# Substitutions in a nanobody against a helix-turn-helix protein

A single aspartate supplied the only acidic side chain at this site, among leucines, an isoleucine and two lysines spread over helices and connecting loops. The target was a helix-turn-helix domain-containing protein from Eubacteriales. All structures and binding effects here were predicted by computation, not measured at the bench.

Target: MYYDAIETGRRIQKLRKGKGLTQEQLASLLKVTDRHIRSVESGERNASIDLLVSLSDIFNVSLDYLILGKQTRKQMKEEIHAMLENLSAMVERL

Starting nanobody: QVQLVESGGGLVQVGGSLRLSCVVSGSSFSNNVVGWYRQAPGKRREMVADILSEKYIAYAGSVKGRFTISRDNAKKTSYLQMNNVKPEDTGVYYCRLLFGRAYWGQGTQVTVSS

Structure prediction before any mutation:
């Protein structure tokens, strides 16, 4: 296995969009430029180890997921719970 | 239904302090970015501060060192402590939650007087 900057960038973008964050907003939380986030998400630049650790923390996902795309059973359960929470909120609005 | 209710606005003297609160209901809170934005008359709405957790906080340059954003996840509340206020801090302050999309409160007026 090896580091794939394009695939890691795509996973970061998906996670960012899932939280409703713009690139500028995520960059501000990480204290980097929005251009840097854009470059990492496109795969143009590799994310540093420090950036990946921060992203793992912000998105509550493992480094194995960010770097290699390995998703644990725990991560799947957390995604399902978040979906259920959203659906419950939608039902209550009816 | 997602609702954000701001409070704590009012009149404050230059150099004084004011604390704004935003109570969120109808959504999860703990893992969602919450923030404060402001709009002065004739100007665009601008970010003041965003917080995900104590480790991930962003401030506008104009308020850094003077304002402190915090949150209490048990109370689903965000706070903005405004210290050493300046006339340019006058405006309507809006709470905003990112929960799939942006949800906004009604705003609370802050007026800085000399």
């Amino acid at each position: 296995m090896y580091y794939d900057a394009i695939e890691t960038g795509r996973r970061i973008q998906k996670l960012r969009k899932g939280k409703g964050l713009t690139q500028e907003q995520l960059a501000s939380l990480l204290k980097v430029t929005d251009r840097h986030i854009r470059s990492v998400e496109s795969g143009e630049r590799n994310a540093s180890i420090d950036l990946l650790v921060s992203l793992s923390d912000i998105f509550n996902v493992s480094l194995d997921y960010l770097i290699l795309g390995k998703q644990t059973r725990k991560q799947m359960k957390e995604e399902i719970h978040a979906m259920l929470e959203n659906l419950s909120a939608m039902v209550e609005r009816l | 239904q997602v609702q954000l209710v701001e409070s704590g606005g009012g009149l404050v003297q230059v150099g004084g302090s004011l604390r704004l609160s935003c109570v969120v209901s109808g959504s999860s809170f703990s893992n969602n970015v919450v923030g404060w934005y402001r709009q002065a008359p004739g100007k665009r709405r601008e970010m003041v501060a965003d917080i995900l957790s104590e480790k991930y906080i962003a401030y506008a340059g104009s308020v850094k060192g003077r304002f402190t954003i915090s949150r209490d996840n048990a109370k689903k509340t965000s706070y903005l402590q405004m210290n050493n206020v300046k006339p340019e801090d006058t405006g309507v302050y809006y709470c905003r939650l990112l929960f799939g999309r942006a949800y906004w409160g009604q705003g609370t007026q802050v007026t800085v007087s000399s």

Numbering is sequential along each chain, with no antibody scheme applied. At the start, the binder's CDR2 met the target's Asp57 through Lys55 and Tyr56, and packed against target Leu29 and Ile58. Binder Val33 and Leu98 rested on target Leu21. Each mutant was made from the best design so far and compared with it.

1. The mutant carrying S28R, L52F and R96E was predicted to be a much worse binder. No reliable complex emerged. Binder Leu52 in CDR2 had packed against target Ile58, while the other two positions only grazed the target. A phenylalanine ring may have been too bulky there, although the charge changes could also have contributed.

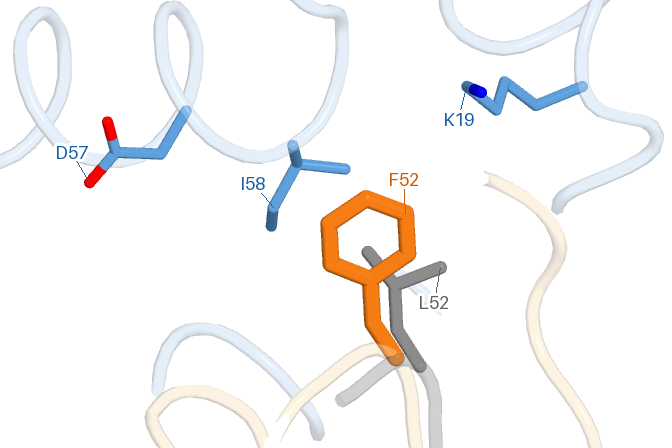
L52F near target Lys19, Asp57 and Ile58, with the old side chain gray, the new one orange and the target's residues blue. Each close-up shows one of several predicted models, with close polar atoms joined by dashes; the text goes by what most predictions agree on, which may be fewer bonds.

2. Upon N31E, D50W and I57E, the complex was predicted to form far less readily. Binder Asn31 and Ile57 had made backbone hydrogen bonds to target Lys19 and Lys31, respectively, and binder Asp50 had brushed target Leu29. Tryptophan may have crowded that leucine, but without a dependable model the cause stayed open.

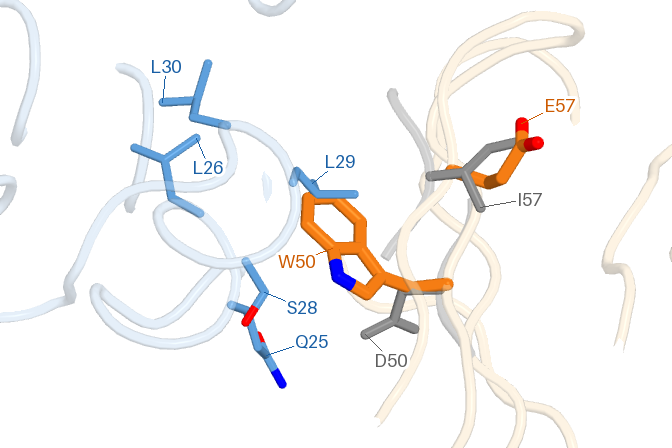
D50W and I57E, laid onto the earlier design's pose, near target Gln25, Ser28, Leu29 and Leu30.

3. V33I, L98G and A102S signalled a possible affinity loss in the prediction. Binder Ile33 reached target Leu29 as well as Leu21, but binder Ala58 lost its contact with Leu29. Glycine at CDR3 position 98 gave up the packing on target Leu21, and that missing hydrophobic cover was a plausible cost.

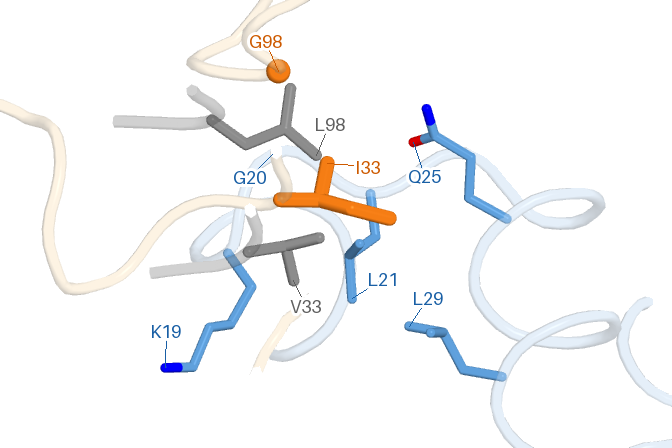
V33I and L98G near target Lys19, Leu21 and Leu29.

4. The predicted outcome of V33F, Y56L and G100T was a large loss of binding. The nanobody could not be placed with confidence. Binder Tyr56 had packed against target Leu29, Ser54, Asp57 and Ile58, hydrogen bonding to Asp57 and the Ser54 backbone. Leucine offered neither ring nor hydroxyl, though the larger residues at 33 and 100 may have shared the blame.

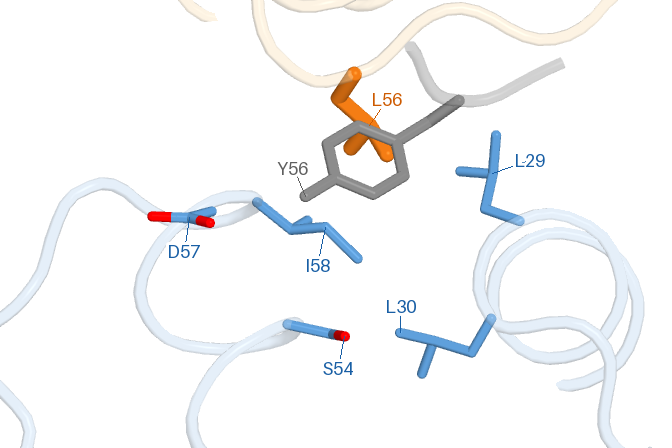
Y56L near target Leu29, Ser54, Asp57 and Ile58.

5. With Y56L, I57L and L98F, the mutant was probably a much worse binder, according to the prediction. Again no convincing complex was found. Y56L was the only substitution shared with the previous mutant, which suggested, without proving, that the tyrosine anchored CDR2.

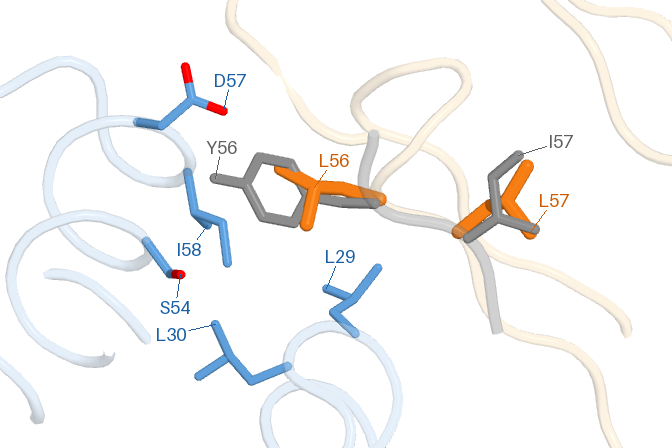
Y56L and I57L near target Leu29, Leu30, Asp57 and Ile58.

6. Upon V33L, Y56R and L98F, the complex was expected to form less readily. Binder Arg56 made a salt bridge with target Asp57 and kept contact with Ile58, but binder Lys55 lost its own bridge. One ion pair thus replaced another, apparently at the price of the tyrosine's broader packing. Binder Leu33 stayed on target Leu21, whereas Phe98 shifted to target Lys19 and Gly20.

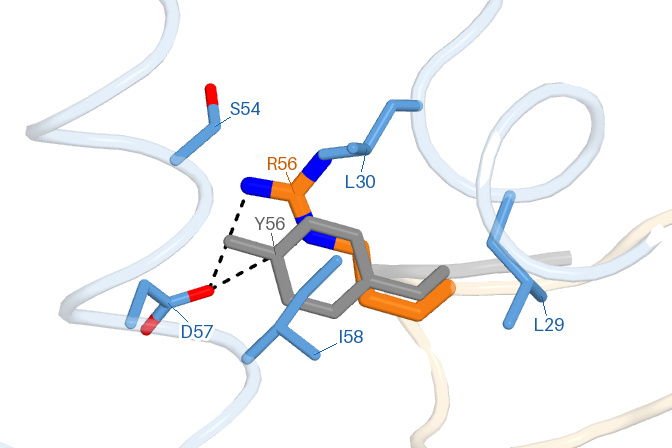
Y56R near target Ser54, Asp57 and Ile58.

7. For G26W, S28R and K55D, the prediction flagged a possible drop in affinity. In CDR1, Trp26 gained packing on target Ala89, and Arg28 formed a salt bridge with target Glu85. In CDR2, however, Asp55 put a negative charge beside target Asp57, where lysine had paired with it. That repulsion probably outweighed the peripheral gains.

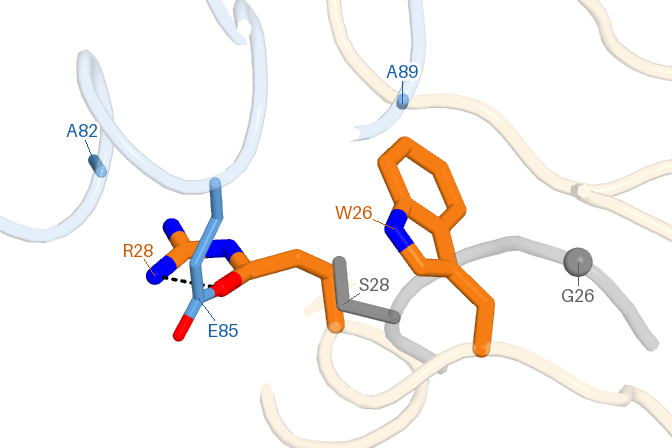
S28R and G26W near target Ala82, Glu85 and Ala89.

8. The computed outcome of S28L, L52I and F99L was a gain in binding. Binder Ile52 packed on both target Leu29 and Ile58, where leucine had reached only Ile58, and binder Tyr56 picked up target Leu30. Neither of the new leucines made a lasting contact, so a better fit of the β-branched isoleucine was the likeliest explanation. All three substitutions were carried forward.

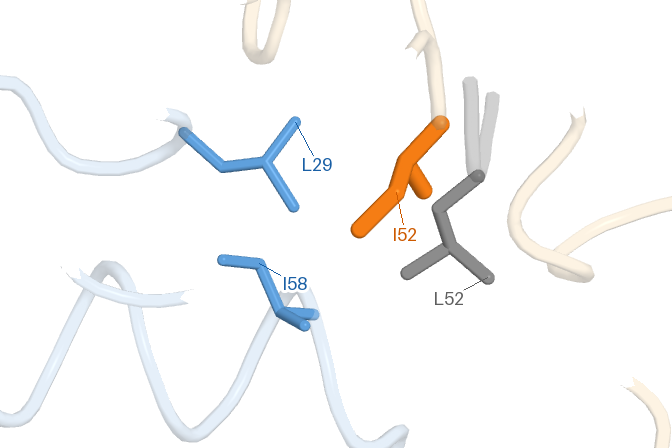
L52I beside target Leu29 and Ile58.

9. Adding N32D, V34L and R101T gave what was predicted to be a better binder. Thr101 removed a positive charge from near target Arg93, Asp32 came just within reach of target Lys19, and Leu34 made no steady contact. Two hydrogen bonds appeared elsewhere: binder Asn31 to the target Ile58 backbone, and binder Gly100 to target Lys19, backbone to backbone. Better-matched charges may have let the loops settle. This mutant became the best design so far.

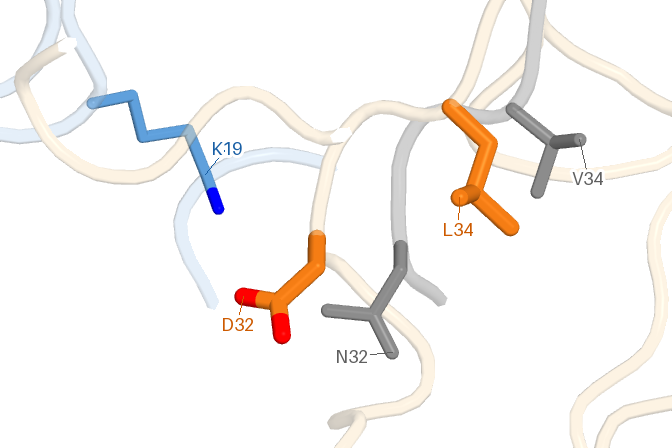
N32D and V34L near target Lys19.

10. Upon S27D, D50E and L97W, the modelled complex formed less readily. Binder Glu50 skimmed target Gln25 and Leu29, where aspartate had skimmed only Leu29, and the other two positions stayed clear of the target. These small contact changes did not explain the loss.

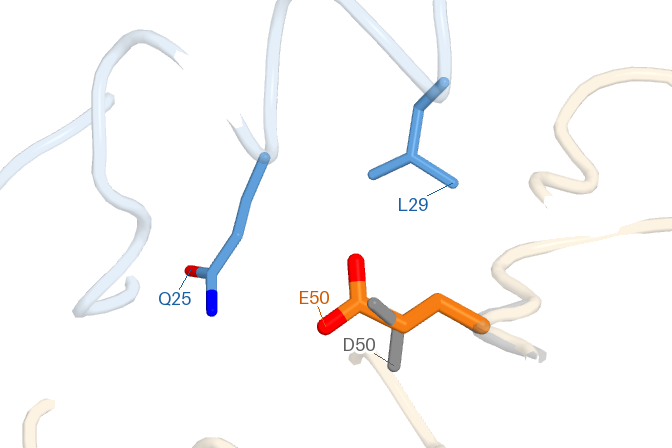
D50E near target Gln25 and Leu29.

11. I52A, Y56F and I57L pointed to a large predicted affinity loss. Binder Ala52 still met target Ile58 but fell short of Leu29. Phe56 preserved the ring's packing and touched Leu29, yet had no hydroxyl for target Asp57. Binder Leu57 kept the backbone bond to target Lys31, while binder Asn31 lost its bond to Ile58. Both thinner packing and lost hydrogen bonds probably counted.

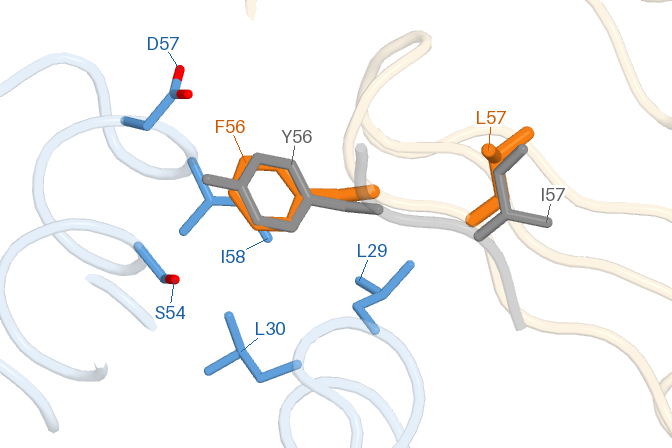
Y56F and I57L near target Leu29, Leu30, Asp57 and Ile58.

12. The expected result of N31S, L97A and G100F was a large loss of binding. Binder Ser31 held the backbone bond to target Lys19 but lacked asparagine's link to the target Ile58 backbone, perhaps being too short. Phe100 kept its own backbone bond and packed on target Met90, and binder Tyr103 gained target Arg93, evidently without compensating.

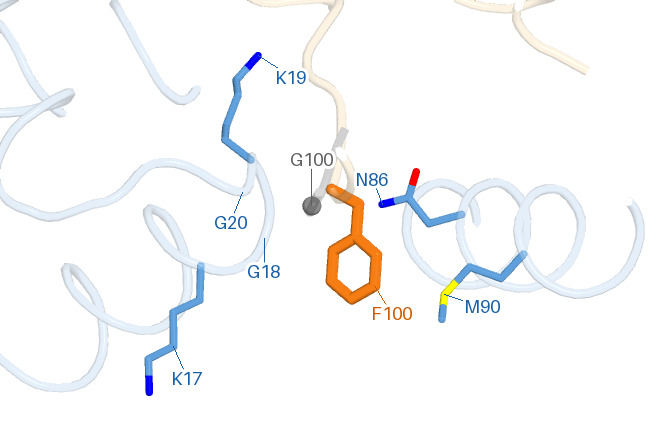
G100F near target Lys19, Asn86 and Met90, with the old binder laid onto the new pose.

13. The mutant with D50Y, L99E and G100D was modelled as a far poorer binder. Tyr50 packed on and hydrogen bonded to target Gln25, while binder Glu99 and Val33 packed on target Lys19. Against that, Asp100 lost the backbone pairing with Lys19, and binder Asn31 let go of target Ile58. Those two bonds seemed worth more than the new contacts.

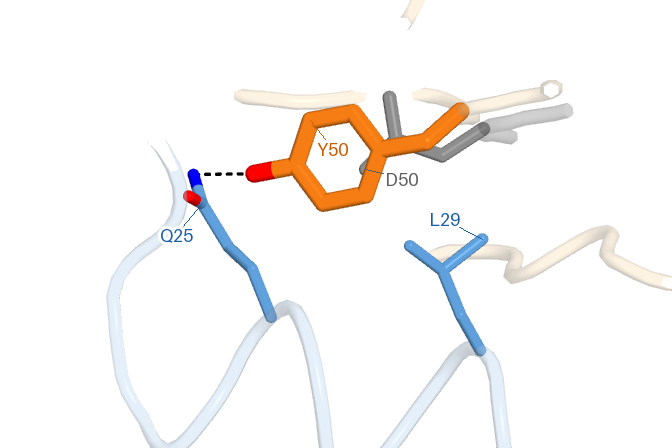
D50Y near target Gln25 and Leu29.

14. Upon S27W, L98N and G100E, the complex was predicted to assemble less readily. Asn98 traded packing on target Leu21 for a hydrogen bond to the target Gly20 backbone. Glu100 touched target Gly18 but no longer paired with Lys19. New contacts from Trp27 to target Ala89 and Arg93, and from binder Asn31 to Lys19, apparently did not repay these CDR3 losses.

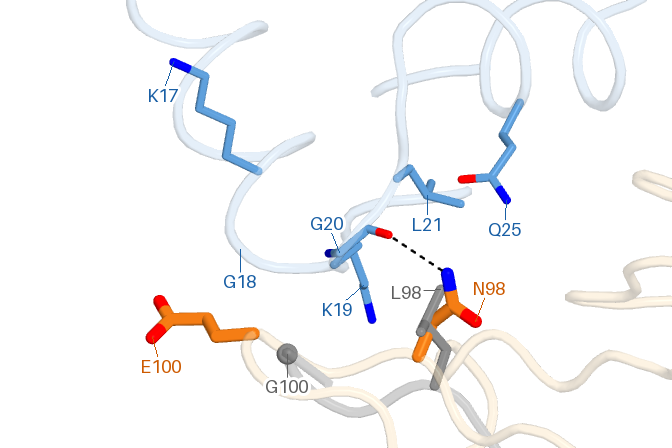
L98N and G100E near target Gly18, Lys19, Gly20 and Leu21.

15. S27W, N31S and R96N were flagged for a large drop in predicted affinity. Trp27 now lay on target Ser88 and Glu92, Asn96 lost a glancing contact with target Gln25, and binder Ser31 again missed the Ile58 backbone. Binder Tyr56 also lost target Leu30, and Gly100 its bond to Lys19, suggesting a general loosening of the interface.

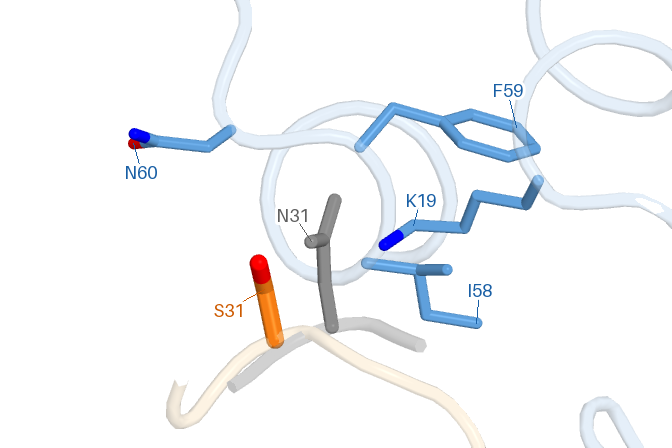
N31S near target Lys19, Ile58, Phe59 and Asn60.

16. The predicted outcome of Y56F, I57L and L98V was a steep loss of binding. Phe56 again packed as tyrosine had but could not hydrogen bond to target Asp57. The shorter Val98 met target Lys19 and Gly20 instead of Leu21. Binder Asn31 lost its bond to Ile58, and Gly100 its bond to Lys19. Since Y56F came with I57L both times, the hydroxyl's importance remained an inference.

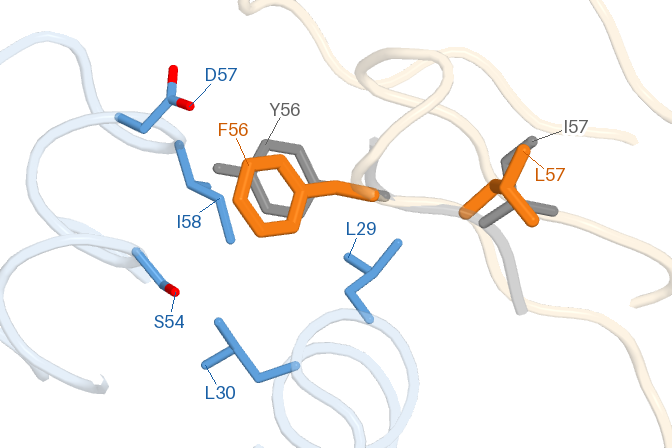
Y56F and I57L near target Leu30, Ser54, Asp57 and Ile58.

The best design overall was mutant 9, carrying S28L, N32D, V34L, L52I, F99L and R101T. It was predicted to bind far better than the starting nanobody, with moderate confidence in the modelled interface.

Final nanobody: QVQLVESGGGLVQVGGSLRLSCVVSGSLFSNDVLGWYRQAPGKRREMVADIISEKYIAYAGSVKGRFTISRDNAKKTSYLQMNNVKPEDTGVYYCRLLLGTAYWGQGTQVTVSS

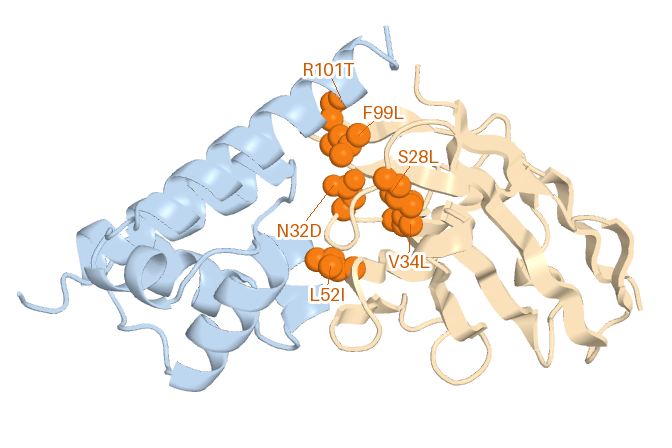
The whole final complex, with the target pale blue, the binder pale orange and side chains that differ from the start as orange spheres.

Because substitutions came in groups, the preferences at single positions were inferred. In CDR2, the predictions favored tyrosine at 56, with its ring against target Leu30, Ser54 and Ile58 and its hydroxyl at Asp57. They also favored lysine at 55 to pair with that aspartate, and isoleucine at 52 to span target Leu29 and Ile58. Over target Leu21 they favored aliphatic cover from binder Val33 and Leu98. Asparagine at binder position 31 and glycine at 100 supplied hydrogen bonds to target Ile58 and Lys19.

The predictions argued against negative charge beside target Asp57, and probably against positive charge at binder position 101, near target Arg93. They also disfavored replacing Tyr56, shortening Asn31 or Leu98, and giving up central hydrogen bonds for extra contacts around the rim.